Target, a hemerythrin-like domain-containing protein from Burkholderiaceae: MQDLSTELAPELKLDDPFVDAVHTEFVQLLDAAARADDAHFLQAYDVWMDHCRQHFEREERWMASTKFGPQYCHAADHNEVLKVAADVREKLARDAQFELGRRLLVEVAEWFDQHVRTMDSMMVSHLKMLNFAMVDVPTEA

Starting design, an 83-residue minibinder: SDFIEILILKQQIRNLKKLLKGMAKNGDFNEIWVEQYAQYVAKKVKDNPELKKELKEMLEELSEEFPDNEKVQKIIDKILKML

The two are predicted to dock like this:
């Protein structure tokens, strides 16, 4: 149950209903992890990480299917955050380093703001110019 | 904290290098967004001497690699002045 409504900052909206909804969920899950006490932190962290993986994978599929030139730089930006988050997750699970985990979330929030303003903005502009439907496309049979 | 930020920013310096190279070779790379990314990276590294040095060295390398590319040179000059 969502206890507080967290809105995506207006300057981060890319004017696509699916993309803006997924980015809103990213912000909400990041905030939920930040608000969790230590006993529940790893669980909330994992929910946020799973959303990240799905979100990033989806964008990378869109960029690949439309042959977007900057796709490798965009994917590298994704992969570094996931790699650092995985390294921090290991320390959370093994050594209970909750302060490190909470610092990661602060850095991710700052990263997300600029990633959306730059990398995602470029991608969405490209996809709109191609009339590409930015949706969670199911696997075709 | 400093470790997490450094790892993310090192990758972002590498991304900026690839974006500038891509812009020099390919029309798909929007100059305005590449500059915005460059300004972001510059702002984030300016107070970290190691990262600032890494960014400056990368930009100087690209300036020599693309000496006649006006778009690349314009962005490099602007970013170096920020540092």
């Amino acid at each position: 149950m969502q206890d507080l409504s967290t809105e995506l900052a207006p300057e981060l909206k890319l004017d696509d209903p699916f993309v803006d909804a997924v980015h809103t969920e990213f912000v909400q899950l990041l905030d939920a992890a930040a608000r969790a006490d230590d006993a529940h932190f790893l669980q909330a962290y994992d929910v946020w990480m799973d959303h990240c993986r799905q979100h990033f994978e989806r964008e990378e599929r869109w960029m690949a299917s439309t042959k977007f030139g900057p796709q490798y730089c965009h994917a590298a930006d994704h992969n570094e955050v996931l790699k650092v988050a995985a390294d921090v997750r290991e320390k959370l699970a093994r050594d209970a380093q909750f302060e490190l985990g909470r610092r990661l979330l602060v850095e991710v929030a700052e990263w997300f703001d600029q990633h959306v303003r730059t990398m995602d903005s470029m991608m969405v502009s490209h996809l709109k110019m191609l009339n590409f439907a930015m949706v969670d496309v199911p696997t075709e049979a | 904290s400093d470790f997490i930020e450094i790892l993310i920013l090192k990758q972002q310096i590498r991304n900026l290098k690839k974006l500038l190279k891509g812009m020099a070779k390919n029309g798909d790379f929007n100059e305005i967004w590449v500059e915005q990314y460059a300004q972001y990276v510059a702002k984030k590294v300016k107070d970290n001497p190691e990262l600032k040095k890494e960014l400056k060295e990368m930009l100087e390398e690209l300036s020599e690699e693309f000496p006649d590319n006006e778009k690349v040179q314009k962005i490099i000059d602007k970013i170096l002045k920020m540092l």

The site is mostly helical. It combines acidic residues (Asp77, Glu80, Glu107, Glu110) and basic Arg103 with nonpolar patches around Val84, Leu100 and Leu104 and around Pro70, Cys73, Met119 and Met122. The binder meets it with its first two helices and the loop between them. All structures and outcomes here are computed predictions, not measurements.

Weaker or stronger: the binder with Glu5→Lys?

Prediction: Stronger. The binder's Glu5 lies against the target's Glu107, putting like charges together. Lys5 keeps that contact and forms salt bridges with Glu107 and Glu110, so trading repulsion for attraction probably explains the gain. The edit is kept.

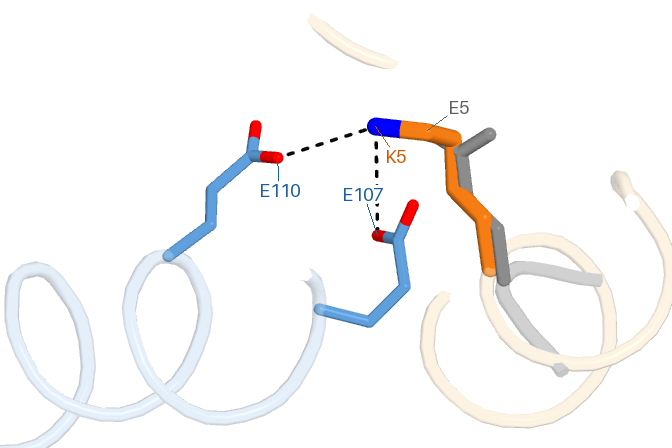
Glu5→Lys beside Glu107 and Glu110, with the old side chain gray, the new one orange and target residues blue. The close-ups each come from a single predicted structure, whose polar contacts are dashed; the discussion ignores those that don't recur across predictions.

Is Leu19→Ile deleterious to binding of the target?

Prediction: Yes, deleterious. Both side chains rest on the target's Cys73 from the first helix, so the contacts do not explain the loss. Isoleucine branches nearer the backbone, which may suit the helix less well. Leu19 stays.

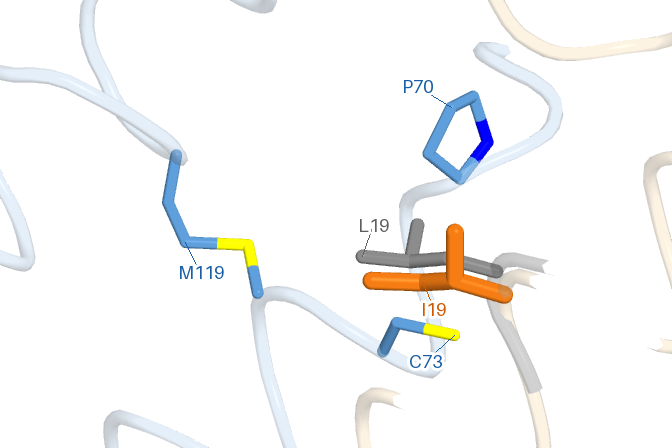
Leu19→Ile with the target's Pro70, Cys73 and Met119.

True or false: Gln11→Ile/Lys18→Arg would cost the binder some of its binding.

Prediction: False; it gains binding. In the first helix, Ile11 keeps glutamine's contact with the target's Glu80 but leaves Ala76. Where Lys18 touched only Cys73, Arg18 also reaches Ala76 and forms a salt bridge with Glu80. The binder's Leu19 gains the target's Met119, although Lys5 loses its salt bridges. Either edit could be responsible, and both carry forward.

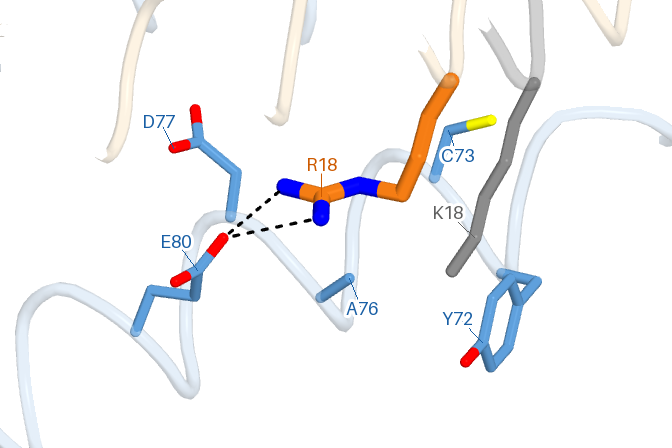
Lys18→Arg with the target's Cys73, Ala76, Asp77 and Glu80.

Would the Ile11→Arg mutant hurt the binder's grip on the target?

Prediction: Yes, it would weaken binding. Arg11 still lies on the target's Glu80 and extends to Val84 and Lys83, but makes no salt bridge. Its positive charge beside Lys83 probably outweighs the added contact. Ile11 stays.

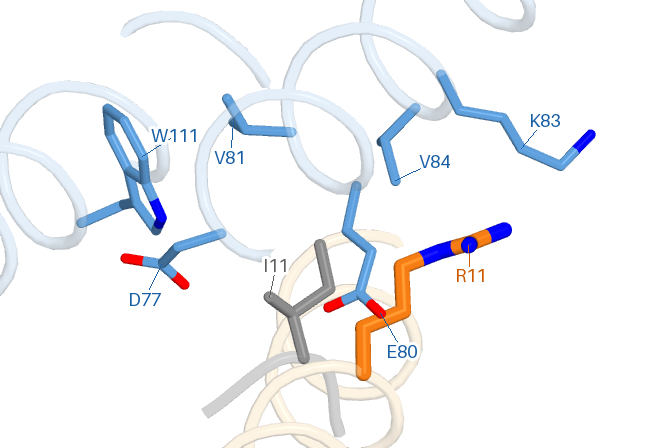
Ile11→Arg with the target's Glu80, Lys83 and Val84.

Weaker or stronger: the binder with Lys5→Tyr/Phe29→Leu?

Prediction: Much weaker. Tyr5 still touches the target's Glu107 but offers it no positive charge. In the binder's loop, Phe29 spans the target's Pro70, Cys73 and Met122, whereas the smaller Leu29 reaches only Pro70. Either change could account for the loss, and neither is kept.

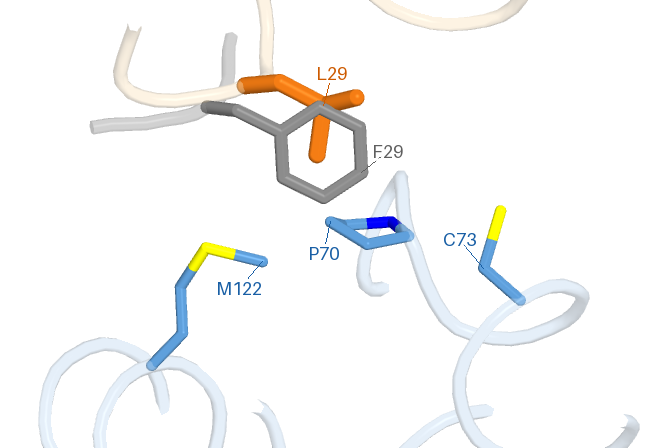
Phe29→Leu with the target's Pro70, Cys73 and Met122.

Is Lys5→Phe/Arg14→Asp deleterious to binding?

Prediction: Yes, severely. Phe5 sets an uncharged ring against the target's Glu107. Further along the helix, Arg14 has a salt bridge with the target's Glu80, and Asp14 replaces it with a meeting of negative charges. That reversal is a likely cause, though the edits' effects cannot be separated. Both are dropped.

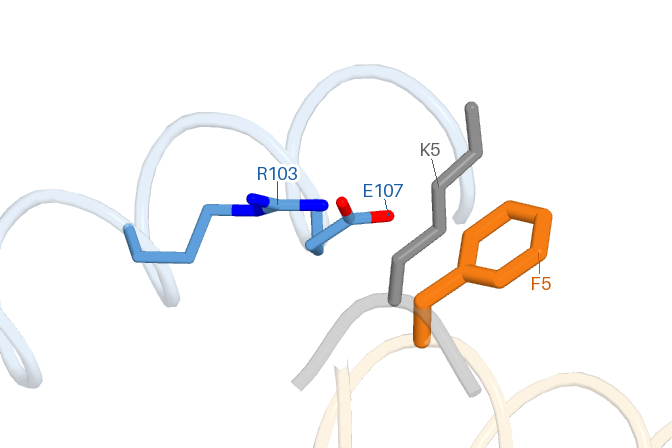
Lys5→Phe with the target's Arg103 and Glu107.

True or false: Phe29→Trp would cost the binder some of its binding.

Prediction: False; binding is retained at about the same level. Trp29 covers the target's Pro70 and Cys73 as phenylalanine does, but loses Met122. The patch seems to accept a larger ring without rewarding it. The best design so far keeps Phe29.

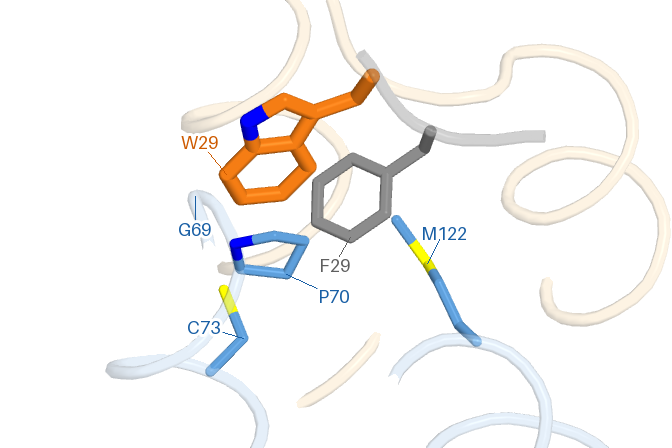
Phe29→Trp with the target's Gly69, Pro70, Cys73 and Met122.

Would the Ile8→Gln mutant hurt the binder's grip?

Prediction: Yes, it would weaken binding greatly. Ile8, in the first helix, touches the target's Glu107 near nonpolar Leu104, Val108 and Trp111. With Gln8 the binder cannot be placed reliably, so its new contacts are unknown. A polar amide may be ill suited to these greasy surroundings. Ile8 stays.

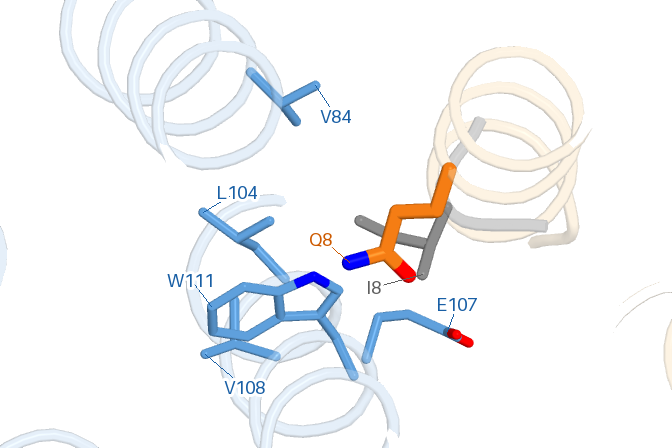
Ile8→Gln with the target's Val84, Leu104, Glu107, Val108 and Trp111.

Weaker or stronger: the binder with Lys5→Arg?

Prediction: Neither. Arg5 preserves the positive charge and the contact with the target's Glu107, while coming close to the like charge of Arg103. Either basic residue appears to serve, and Lys5 stays.

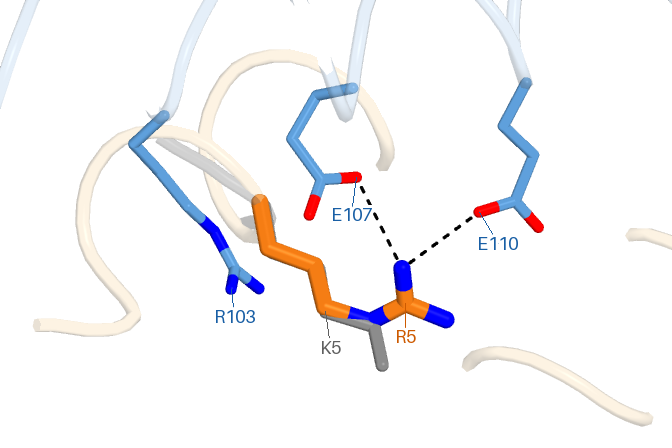
Lys5→Arg with the target's Arg103, Glu107 and Glu110.

Is Arg18→His deleterious to binding?

Prediction: Yes, highly deleterious. His18 holds on to the target's Cys73 but gives up Ala76 and the salt bridge with Glu80. Shorter and mostly uncharged, histidine probably cannot do arginine's job of spanning these residues. It is not kept.

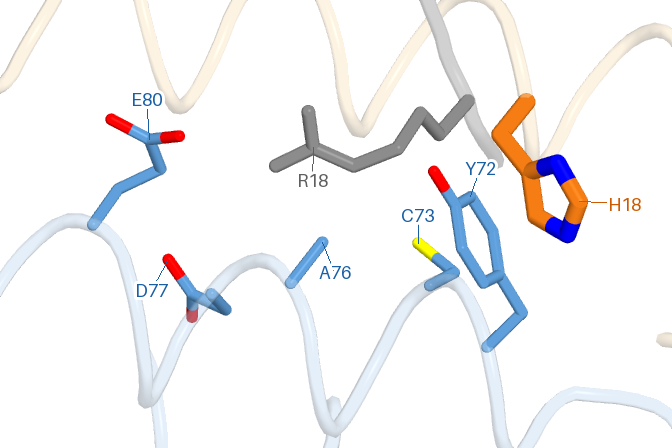
Arg18→His with the target's Cys73, Ala76 and Glu80.

True or false: Ser1→Arg/Ile4→Gln would cost the binder some of its binding.

Prediction: True, much binding is lost. At the binder's tip, Ser1 makes a backbone hydrogen bond to the target's Arg103, which Arg1 only grazes. Gln4 keeps isoleucine's contacts with the target's Leu100, Arg103 and Leu104 but loses Glu107, and brings a polar group against the leucines. Both changes may contribute, and both are dropped.

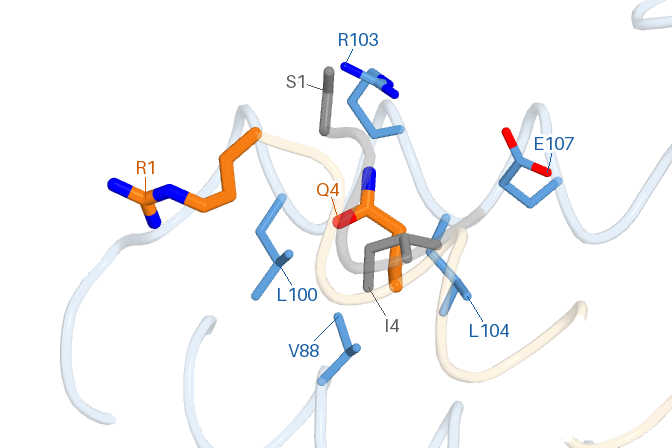
Ser1→Arg/Ile4→Gln with the target's Leu100, Arg103, Leu104 and Glu107.

Would the Arg18→Tyr mutant hurt the binder's grip?

Prediction: Yes, it would weaken binding sharply. Tyr18 merely brushes the target's Tyr72 and Cys73, and the Ala76 contact and Glu80 salt bridge disappear. Together with the histidine mutant, this suggests that a ring cannot replace a long, positive side chain here. Arg18 stays.

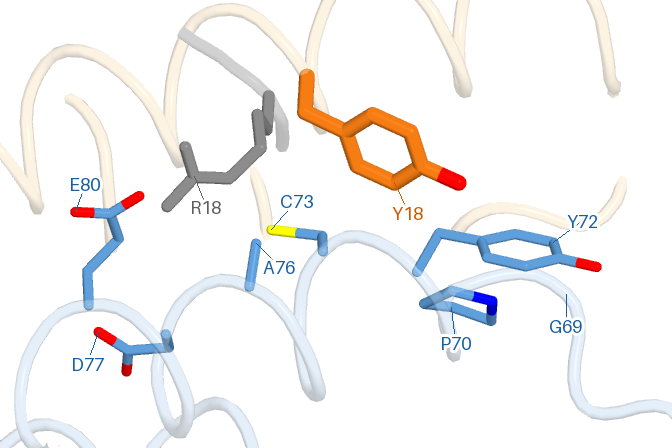
Arg18→Tyr with the target's Tyr72, Cys73, Ala76 and Glu80.

Weaker or stronger: the binder with Tyr37→Phe?

Prediction: Much stronger. Tyr37, in the second helix, hydrogen-bonds to the target's Asp77 in the starting design, but in the best design so far it only rests on Thr118. Phe37 contacts both Thr118 and Gln114, and the binder's Asn15, Asn30 and Trp33 gain the target's Met119, Met122 and Ser121, respectively. Removing a hydroxyl that has lost its partner may let the surfaces settle closer. The edit is kept.

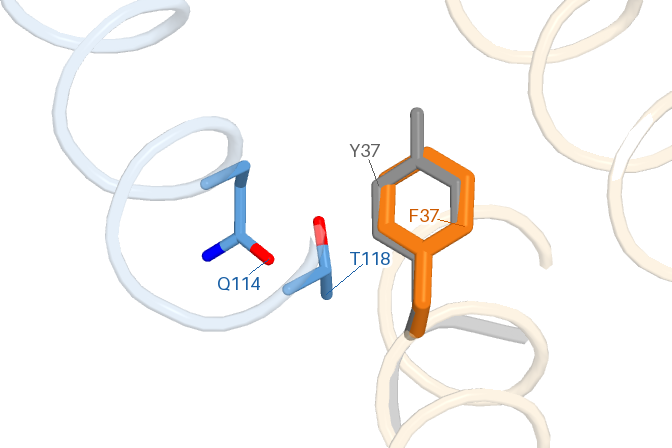
Tyr37→Phe with the target's Gln114 and Thr118.

With Phe37 in place, is Leu19→Ile deleterious to binding?

Prediction: Yes, deleterious. Leu19 now spans the target's Cys73 and Met119, while Ile19 touches only Met119. The binder's Arg18 also loses Cys73. Leucine's shape seems the better fit in both backgrounds, and it stays.

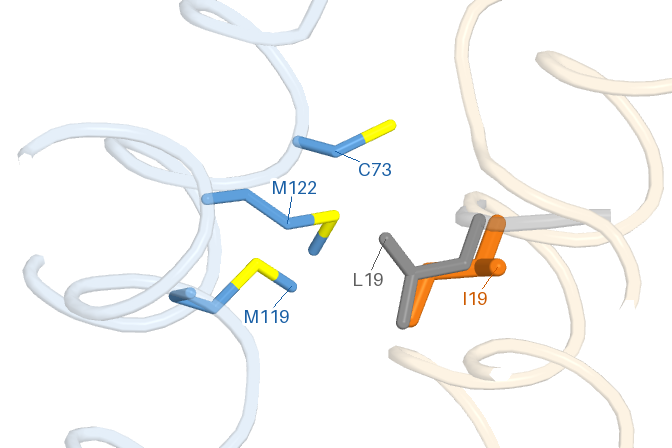
Leu19→Ile with the target's Cys73, Met119 and Met122.

True or false: Ile4→Val/Ile8→Phe would cost the binder some of its binding.

Prediction: False; binding is about unchanged. The shorter Val4 loses the target's Leu100. Where Ile8 now only skims the target's Glu107 and Trp111, Phe8 lies against both and adds Val84, Leu104 and Val108. Gains and losses could be cancelling, or both edits could be neutral. Neither is kept.

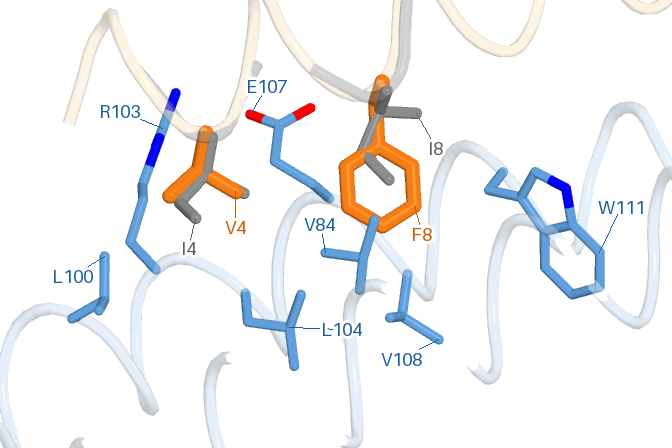
Ile4→Val/Ile8→Phe with the target's Val84, Leu100, Leu104, Val108 and Trp111.

Would the Leu19→Lys/Phe29→His mutant hurt the binder's grip?

Prediction: Yes, it would weaken binding. Lys19 makes only glancing contact with the target's Cys73, Thr118 and Met119, loosening leucine's hold. His29 keeps the target's Pro70 and Cys73 and adds Met122. Both edits bring polarity to a largely nonpolar patch, and either may be the cause. They are dropped.

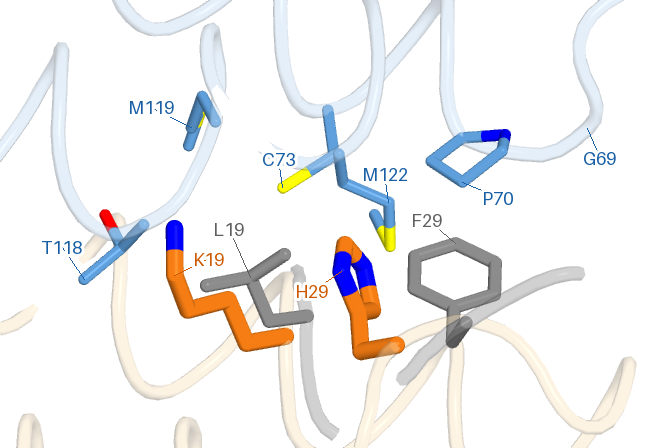
Leu19→Lys/Phe29→His with the target's Pro70, Cys73, Met119 and Met122.

Weaker or stronger: the binder with Ile8→Phe alone?

Prediction: Neither. Phe8 again makes fuller contact than isoleucine, with the target's Leu104, Glu107, Val108 and Trp111, while the binder's Arg14 loses some contact with Glu80. The extra bulk brings no net gain, which suggests that Ile4→Val is also roughly neutral alongside it. Ile8 stays.

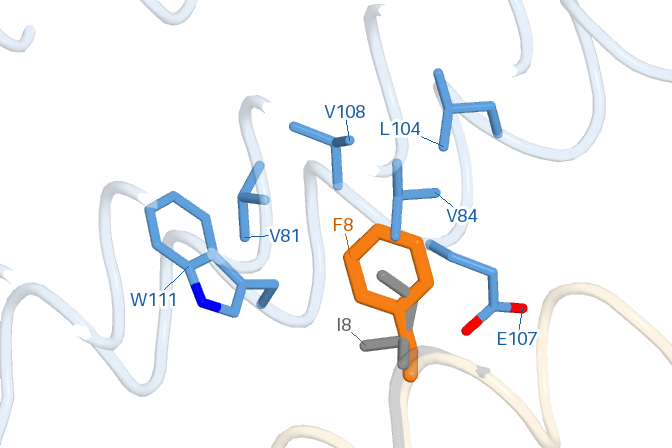
Ile8→Phe with the target's Leu104, Glu107, Val108 and Trp111.

Is Asp2→Asn/Tyr40→Gly deleterious to binding?

Prediction: Yes, deleterious. Near the binder's tip, Asn2 gains a hydrogen bond to the target's Glu107, where Asp2 has no lasting contact. In the second helix, Gly40 gives up tyrosine's hydrogen bond to the target's Glu110 and most of its contact with Gln114. Glycine can also loosen a helix, making it the likelier cause, though no mutant isolates it. Neither edit is kept.

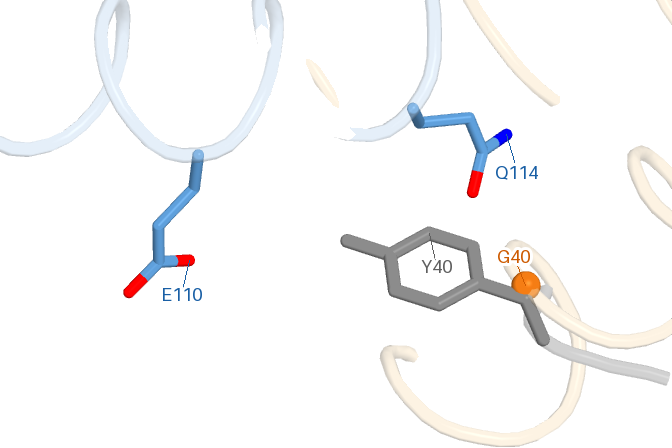
Tyr40→Gly with the target's Glu110 and Gln114.

The best design overall carries Glu5→Lys/Gln11→Ile/Lys18→Arg/Tyr37→Phe. It is predicted to bind far better than the starting design, and its interface is modelled with confidence.

Final design: SDFIKILILKIQIRNLKRLLKGMAKNGDFNEIWVEQFAQYVAKKVKDNPELKKELKEMLEELSEEFPDNEKVQKIIDKILKML

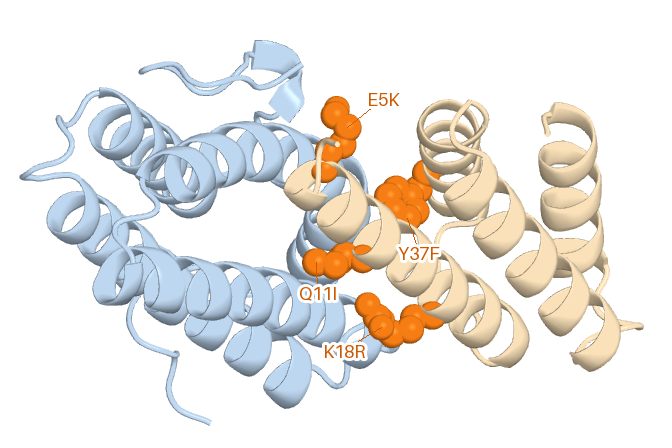
The final complex, with the target pale blue, the binder pale orange and the side chains that differ from the start as orange spheres.

Against this target, the predictions favor positive side chains facing the acidic residues: lysine or arginine at binder position 5 for the target's Glu107, and arginine at 14 and 18 for Glu80. The binder's Tyr40 and Lys44 pair with the target's Glu110, and its Asn15 hydrogen-bonds to Asp77, although Lys44 and Asn15 are never varied.

Elsewhere they favor nonpolar side chains of suitable shape. These are isoleucine at binder position 4 against the target's Leu100 and Leu104, isoleucine or phenylalanine at 8 near Trp111, isoleucine over arginine at 11, leucine at 19 between Cys73 and Met119, and phenylalanine or tryptophan at 29 over Pro70. In the second helix, phenylalanine at 37 against the target's Gln114 and Thr118 gives the largest predicted gain, while the unchanged Trp33 covers Ser121, Met122 and Ser125.

The predictions disfavor glutamate at binder position 5, glutamine at 8, a positive charge at 11 beside the target's Lys83, histidine or tyrosine at 18, and isoleucine at 19. Paired edits also give less certain warnings against arginine at 1, glutamine at 4, rings at 5, aspartate at 14, lysine at 19, leucine or histidine at 29, and glycine at 40.